# Nanobody swaps against a DUF2384 domain-containing protein

The target was a DUF2384 domain-containing protein from Ferrimonas sediminicola.

Target sequence: MLMDNNNYFYKALGLETGGHGVLTFDHIDKLIKITGLPREQAHSALAVSPWHGAEKLLTDEQRALLERFIQAYAATLVLHEGDYDGASHWFTSPVRGLGYNCPIDLLTSDESTQRIITVIRRIEHGVYQ

Starting nanobody, numbered sequentially along the chain: EVQLVESGGGLVQPGGSLRLSCAASGRTVSTYDGGWYRQAPGKGRELVAGISPDGGETGYADSVKGRFTISRDNAKNTLYLQMNSLRPEDTAVYYCAFWVESGRGGRYYTYDYWGQGTLVTVSS

In silico complex, binder last:
């Protein structure tokens, strides 16, 4: 269900359902460019150090962080009806349902990422009135 | 328009206490989330504490849990931050903010209002 609404976002990152490529630093650069998120904040959330080596493969940790980042951001974008500015503002803002944590800071585990998704689902059901 | 005026900042010794106030005018903010942010020199702005419109839900940065308490008085349209056991690393400009998440024309958004900031210096 969420995947159907997100196909455009995944395509804009150069990703397709069923995937042909390995996640790389290029996908991180595309993510930052498309979302407009602050580079330093996005890099911190993805455990990316600020040095040369943009062509290096992602570590397993960085890959997991990027997968969760994309999943949570895609859901955020659906909530904001494709408005990247609104989605990025929300993703970097304190959220009541997350104990006033910012979603971008909760990507360190599957459990905390799922809390983001659950909050988004709860908001979507309330907005439908 | 909403105007937010912070007060209560100043110089205090380590271990001391301060209480910040944020008076809102121009609009009732009782239906808005409230929060205090801080920005230390050379660093980004960070949320210190947040509070729900009715005051029933709060959240704190790990660095201040147990030392700081956010509260609000909706009858006075005012947000507070009680800061106890202050440390040098709490030195920053503190900003109050109010925000609301709203749908308009079928779209979901947030709207933020910010104060001008009040300086807190914790030093011997």
């Amino acid at each position: 269900m969420l995947m159907d609404n997100n196909n455009y976002f995944y395509k804009a990152l150069g990703l397709e359902t069923g995937g042909h490529g390995v996640l790389t630093f290029d996908h991180i650069d595309k993510l930052i460019k498309i979302t407009g998120l602050p580079r330093e904040q996005a890099h911190s959330a993805l455990a990316v150090s600020p040095w040369h080596g943009a062509e290096k493969l992602l570590t397993d940790e960085q890959r997991a962080l990027l997968e969760r980042f994309i999943q949570a951001y895609a859901a955020t974008l659906v909530l904001h009806e494709g408005d990247y500015d609104g989605a990025s503002h929300w993703f970097t803002s304190p959220v009541r349902g997350l104990g006033y944590n910012c979603p971008i800071d909760l990507l360190t585990s599957d459990e905390s990422t799922q809390r983001i998704i659950t909050v988004i689902r709860r908001i979507e059901h309330g907005v439908y009135q | 328009e909403v105007q937010l005026v912070e007060s209560g900042g100043g110089l205090v010794q380590p271990g001391g206490s301060l209480r910040l106030s944020c008076a809102a005018s121009g609009r009732t903010v009782s239906t808005y989330d409230g929060g205090w942010y801080r920005q230390a020199p050379g660093k980004g702005r960070e949320l210190v504490a947040g509070i729900s419109p009715d005051g029933g839900e709060t959240g704190y940065a790990d660095s201040v849990k147990g030392r700081f308490t956010i509260s609000r008085d909706n009858a006075k349209n005012t947000l507070y931050l009680q800061m106890n056991s202050l440390r040098p690393e709490d030195t920053a400009v503190y900003y109050c903010a109010f925000w609301v998440e709203s749908g308009r024309g079928g779209r979901y958004y947030t709207y933020d209002y910010w104060g001008q900031g009040t300086l807190v210096t914790v030093s011997s």

Every structure and binding outcome here was a computed prediction, with no laboratory measurement behind it.

## Round 1: Asp33Leu + Gly106Lys

The binder's Asp33, in CDR1, formed a salt bridge with target Arg96 and lay against target Tyr100, to which it also hydrogen-bonded. Gly106, in CDR3, only grazed target Glu81.

With Asp33Leu + Gly106Lys, predicted binding went down sharply, and the starting design remained the current lead. The variant had no reliable placement on the target. Leucine can supply neither a charge nor a side-chain hydrogen bond, so losing the aspartate was a plausible cause, though the lysine could have contributed.

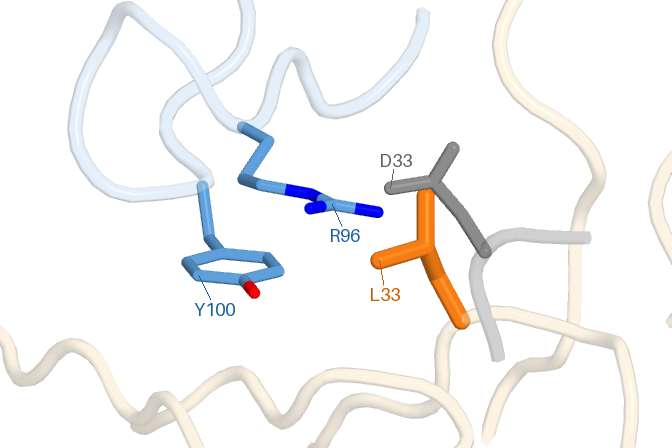
Asp33Leu beside target Arg96 and Tyr100, with the old side chain in gray, the new one in orange and target residues in blue. In every panel, a dashed line is a polar contact in that particular model; the text follows the consensus of the predictions, so the two can differ.

## Round 2: Gly106Asn

This swap put a small polar side chain at the CDR3 glycine that brushed target Glu81.

In the model, the Gly106Asn mutant looked like a wash and was not kept. Asn106 made no lasting contact with the target, which suggested that the position lay at the margin of the interface. Tolerance of a neutral asparagine did not establish that the longer, charged lysine had been harmless.

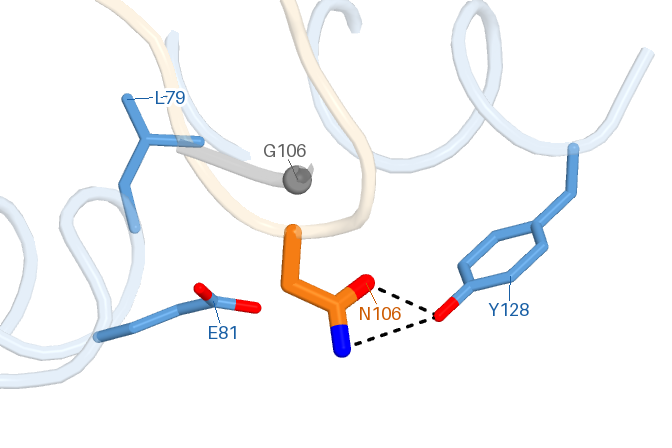
Gly106Asn near target Leu79, Glu81 and Tyr128, with the old binder laid onto the new pose.

## Round 3: Ile51Trp + Pro53Gln + Gly106Lys + Arg107His

In CDR2, the backbone of Ile51 hydrogen-bonded to target Tyr100, and Pro53 rested against target Arg96. In CDR3, Gly106 skimmed target Glu81, while Arg107 touched that glutamate and formed a salt bridge with target Asp83.

Once the binder acquired these swaps, the complex was predicted to be far less stable, and they were dropped. No dependable pose emerged. A bulky tryptophan and the loss of a rigid proline might have reshaped CDR2, and the mostly neutral histidine was a poor substitute in a salt bridge. No single swap could be blamed.

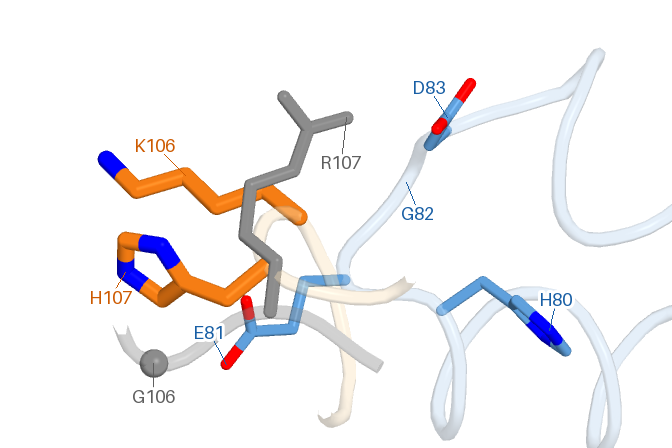
Gly106Lys + Arg107His near target His80, Glu81 and Asp83, with the variant laid onto the earlier design's pose.

## Round 4: Tyr108Leu

The binder's Tyr108, in CDR3, sat against a largely hydrophobic patch formed by target Leu79, His80, Trp90 and Ile123.

For the Tyr108Leu variant, expected binding was on par with the current lead's, and the tyrosine stayed. Leu108 still reached Leu79, His80 and Ile123 but lost Trp90. The patch seemed to need hydrophobic bulk more than an aromatic ring in particular.

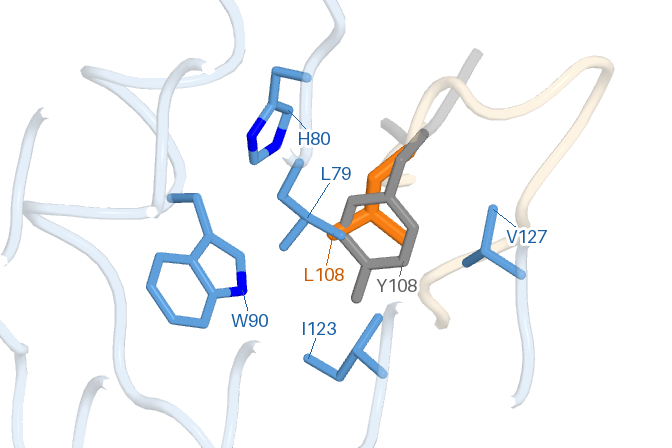
Tyr108Leu among target Leu79, His80, Trp90, Ile123 and Val127.

## Round 5: Asp33Gln + Pro53Phe + Glu57Asp + Asp112His

The binder's Asp33, Pro53 and Glu57 all met target Arg96, with Asp33 supplying the salt bridge and also bonding to target Tyr100. Asp112, in CDR3, hydrogen-bonded to target His89.

With these swapped in, the nanobody ended up a much weaker predicted binder, so the current lead stood. The model could not settle on a binding position. Glutamine removed the charge facing Arg96, phenylalanine added bulk beside it, and histidine replaced the acidic partner of His89. Any of these might have mattered, as might the shorter acid at 57.

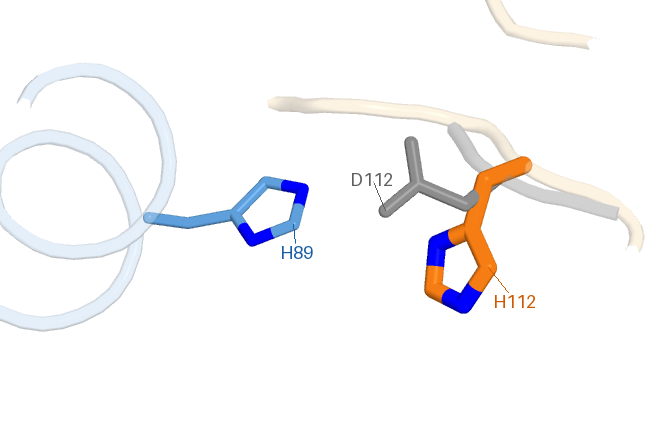
Asp112His beside target His89, with the variant laid onto the earlier design's pose.

## Round 6: Pro53Ala + Thr58Leu + Arg107Trp + Asp112Asn

In the binder's CDR2, Pro53 leaned on target Arg96 and Thr58 lightly brushed target Tyr100. In CDR3, Arg107 engaged target Glu81 and Asp83, and Asp112 bonded to target His89.

Computed binding fell steeply with this set, which was discarded. There was no trustworthy complex to inspect. Asp33 was intact here, so retaining it was evidently not enough. A more flexible CDR2, a large ring at 107 and the lost charge at 112 were all possible causes.

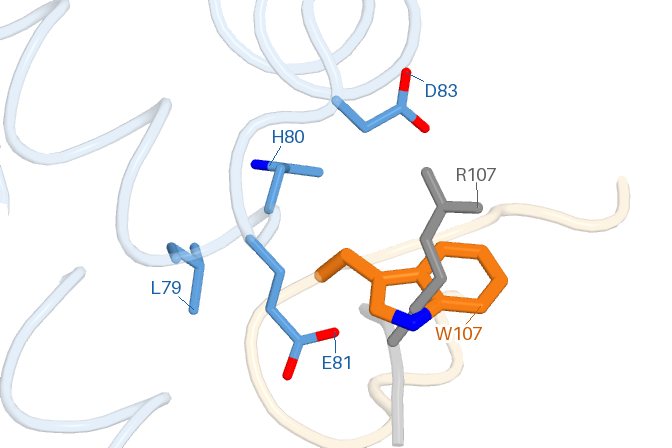
Arg107Trp near target Leu79, His80, Glu81 and Asp83, with the variant laid onto the earlier design's pose.

## Round 7: Asp33Tyr + Pro53Leu

Both swaps changed binder residues that met target Arg96: Asp33, which also bonded to target Tyr100, and Pro53.

The Asp33Tyr + Pro53Leu mutant looked like a big step backward in the prediction, and the starting design stayed in place. Its position on the target was unresolved. Larger, uncharged side chains probably crowded Arg96 while depriving it of its acidic partner, although their effects could not be separated.

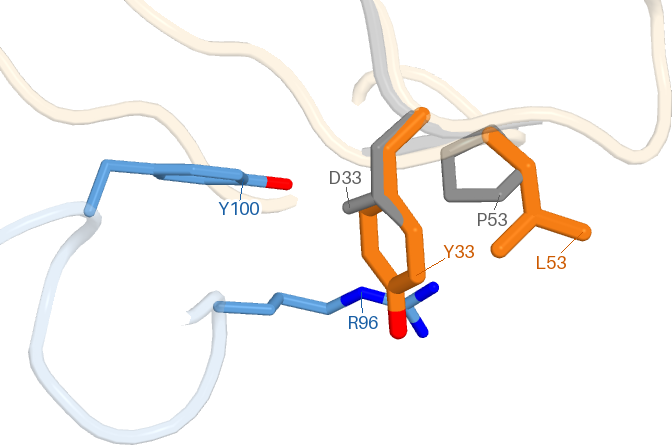
Asp33Tyr + Pro53Leu beside target Arg96 and Tyr100, with the variant laid onto the earlier design's pose.

## Round 8: Glu101Leu + Gly103Arg

These swaps were in CDR3. Glu101 made only glancing contact with target Trp90, and Gly103 had no consistent target partner.

With both aboard, the modelled complex was more stable, and this variant became the current lead. Leu101 nestled against target Trp90 and Ile123, Arg103 found no regular partner, and the binder's Tyr108 lost touch with target His80. Removing an acid from beside a hydrophobic patch was a reasonable explanation, but neither swap was tested alone.

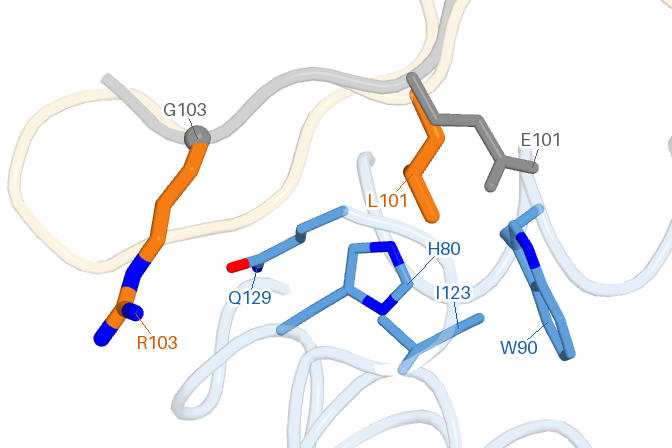
Glu101Leu + Gly103Arg near target His80, Trp90, Ile123 and Gln129.

## Round 9: Arg107Leu + Thr110Arg

In the current lead's CDR3, Arg107 lay against target Glu81 and Thr110 against target His89.

Expected binding for Arg107Leu + Thr110Arg was about level with the current lead's, and neither swap was carried forward. Leu107 kept the Glu81 contact. Arg110 touched His89 and reached farther, contacting target Ser93 and hydrogen-bonding to it and to the backbone of target Pro94. These added bonds brought no net gain, perhaps because ordering a flexible arginine had a cost or because the change at 107 offset them.

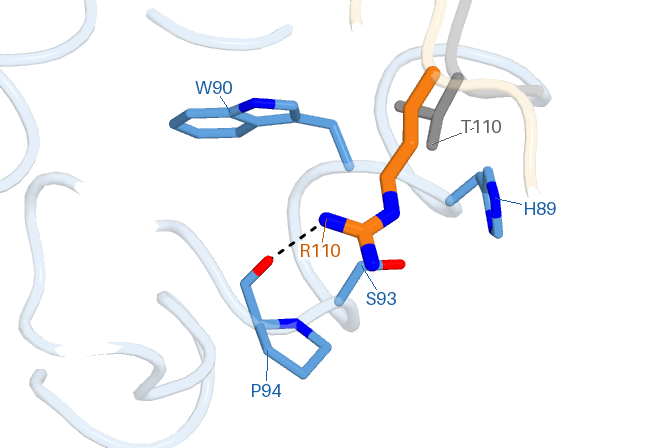
Thr110Arg near target His89, Trp90, Ser93 and Pro94.

## Round 10: Gly59Ser

The binder's Gly59, in CDR2, sat at the edge of contact with target Gly99 and Tyr100.

With Gly59Ser swapped in, the nanobody ended up a stronger predicted binder and took over as the current lead. Ser59 hydrogen-bonded to the backbone of target Gly99 and fitted against Tyr100. Elsewhere, the binder's Trp99 gained a hydrogen bond to the backbone of target Pro94. This was a lone swap, so the gain belonged to the serine, whose short hydroxyl side chain likely filled a small gap and steadied the grip on this target loop.

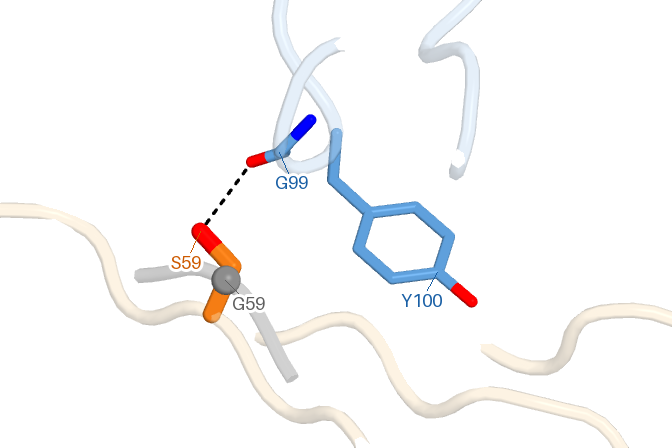
Gly59Ser beside target Gly99 and Tyr100.

## Round 11: Arg107Tyr

In the current lead, the binder's Arg107 rested against target Asp83.

With Arg107Tyr, predicted binding dropped a long way, and the arginine stayed. Tyr107 touched target Glu81 instead, a shift that did not explain so large a loss. Missing charge alone was an unconvincing reason, since leucine had been tolerated here alongside Thr110Arg. A rigid ring might have suited this acidic loop poorly, consistent with the mixed variants carrying histidine or tryptophan at 107.

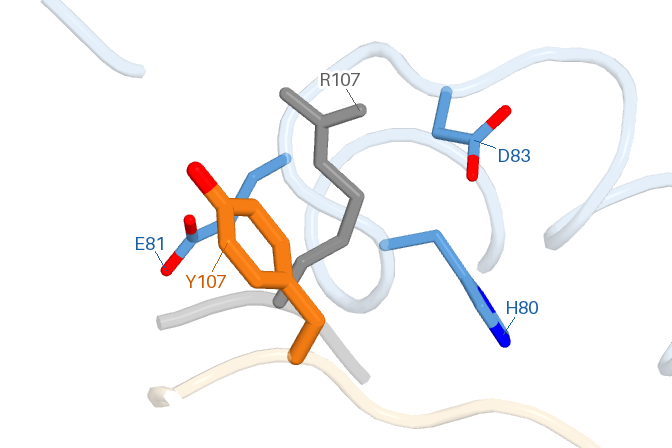
Arg107Tyr near target His80, Glu81 and Asp83.

## Round 12: Leu101Gly + Arg107Ala + Tyr109Arg + Thr110Leu

All of these lay in CDR3. Leu101 touched target Trp90 and Ile123, Arg107 met target Asp83, Tyr109 lay against target Gly86, and Thr110 against target His89.

This mutant looked like an improvement in the model and became the current lead. Gly101 gave up its target contacts, Ala107 touched Glu81, Arg109 formed a salt bridge with Asp83, and Leu110 kept the His89 contact. The binder's Tyr108 picked up target His80 and Trp90, and its Asp33 added close contact with target Arg96.

The loop might have reseated, with Arg109 pairing with the acid and Tyr108 covering the hydrophobic patch. No swap could be credited individually, but leucine at 101 was dispensable in this setting.

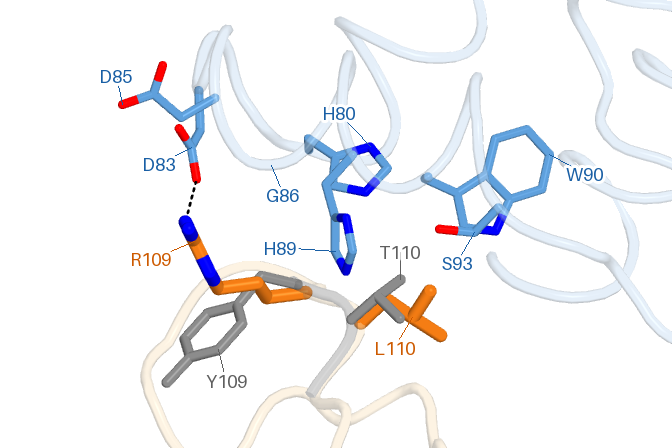
Tyr109Arg + Thr110Leu near target Asp83, Gly86, His89 and Trp90.

## Round 13: Ser52Trp + Ser59Tyr

In the binder's CDR2, Ser52 hydrogen-bonded through its backbone to target Tyr100. Ser59 touched that tyrosine and bonded to the backbone of target Gly99.

With both aromatic residues in place, the complex was predicted to be about as stable as before, and the serines were retained. Trp52 preserved the backbone bond and added contact with target Arg96 and Tyr100. Tyr59 still touched Tyr100 but lost the bond to Gly99. The extra surface contact might have balanced that loss.

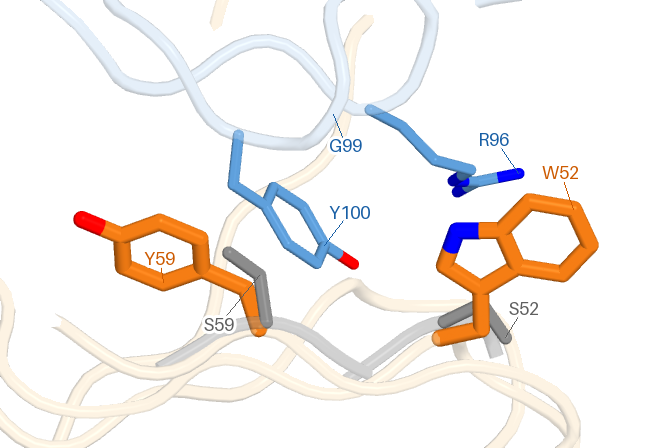
Ser52Trp + Ser59Tyr around target Arg96, Gly99 and Tyr100.

## Round 14: Tyr108Phe

This swap removed the hydroxyl from the binder's Tyr108, which lay against target Leu79, His80, Trp90 and Ile123.

For Tyr108Phe, expected binding roughly matched the current lead's, and the swap was not adopted. Phe108 kept the same partners, and the binder's framework Tyr37 came into contact with target Pro94. Together with the leucine variant, this suggested that hydrophobic contact mattered here and the hydroxyl added little.

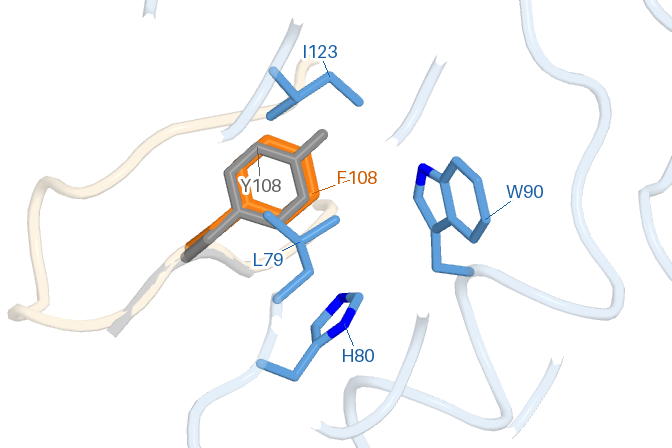
Tyr108Phe among target Leu79, His80, Trp90 and Ile123.

## Round 15: Trp99Glu + Arg103Gly + Leu110Thr + Asp112His

The binder's Trp99 lay against target Pro94 and Tyr100 and hydrogen-bonded to the Pro94 backbone. Arg103 only skirted target Leu79, Ile123 and Glu124. Leu110 touched target His89, and Asp112 hydrogen-bonded to it.

With these swapped in, the nanobody ended up a far weaker predicted binder, and the current lead was unchanged. No credible pose was found. Gly103 and Thr110 had both appeared in well-placed earlier designs, so suspicion fell more on trading the tryptophan ring for an acid and on losing Asp112. Neither change was isolated.

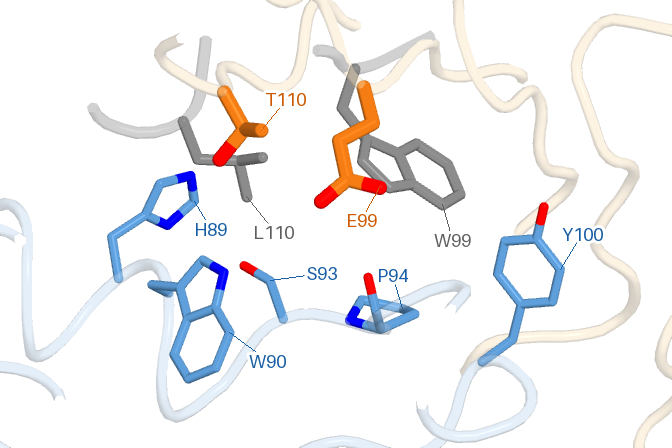
Trp99Glu + Leu110Thr near target His89, Trp90, Pro94 and Tyr100, with the variant laid onto the earlier design's pose.

## The resulting design

The round 12 variant was the best overall, with a confidently modelled interface and predicted binding far stronger than the starting design's. Relative to the start, it carried Gly59Ser + Glu101Gly + Gly103Arg + Arg107Ala + Tyr109Arg + Thr110Leu.

Final sequence: EVQLVESGGGLVQPGGSLRLSCAASGRTVSTYDGGWYRQAPGKGRELVAGISPDGGETSYADSVKGRFTISRDNAKNTLYLQMNSLRPEDTAVYYCAFWVGSRRGGAYRLYDYWGQGTLVTVSS

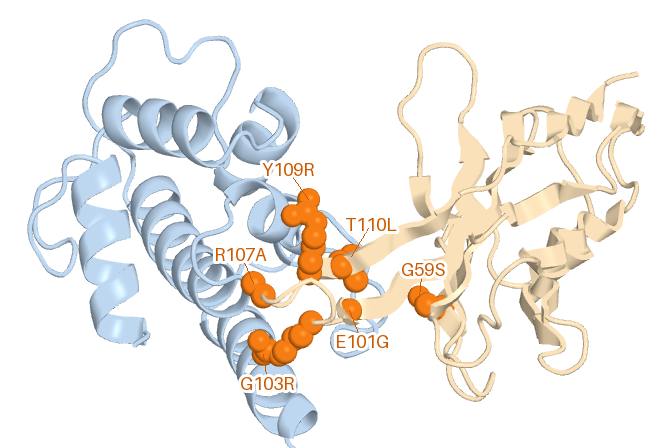
The whole final complex, with the target in pale blue, the binder in pale orange and the side chains that differ from the start as orange spheres.

## What this target wanted from a binder

Around the target loop from Pro94 to Tyr100, the predictions favored an acid at binder position 33 to pair with Arg96 and bond to Tyr100, with Pro53 alongside and the backbone of binder residues 51 and 52 also bonding to Tyr100. A serine at 59, reaching the backbone of target Gly99, was the only gain traced to a single swap. The binder's Trp99 and framework Leu47 covered target Pro94.

Along CDR3, the predictions favored a sizeable hydrophobic residue at 108 against target Leu79, His80, Trp90 and Ile123, where tyrosine, phenylalanine and leucine all served. The best design also placed a small alanine at 107 beside target Glu81, an arginine at 109 facing target Asp83, and Leu110 and Asp112 at target His89.

The clearest swap to avoid was tyrosine at 107, and other rings there were suspect. Every variant that replaced the binder's Asp33, Pro53, Trp99 or Asp112, or put lysine at 106, also fared far worse in the predictions, though always in combination with other swaps. Larger side chains that added contacts at 52 or 110 brought no net predicted benefit in the pairs tested.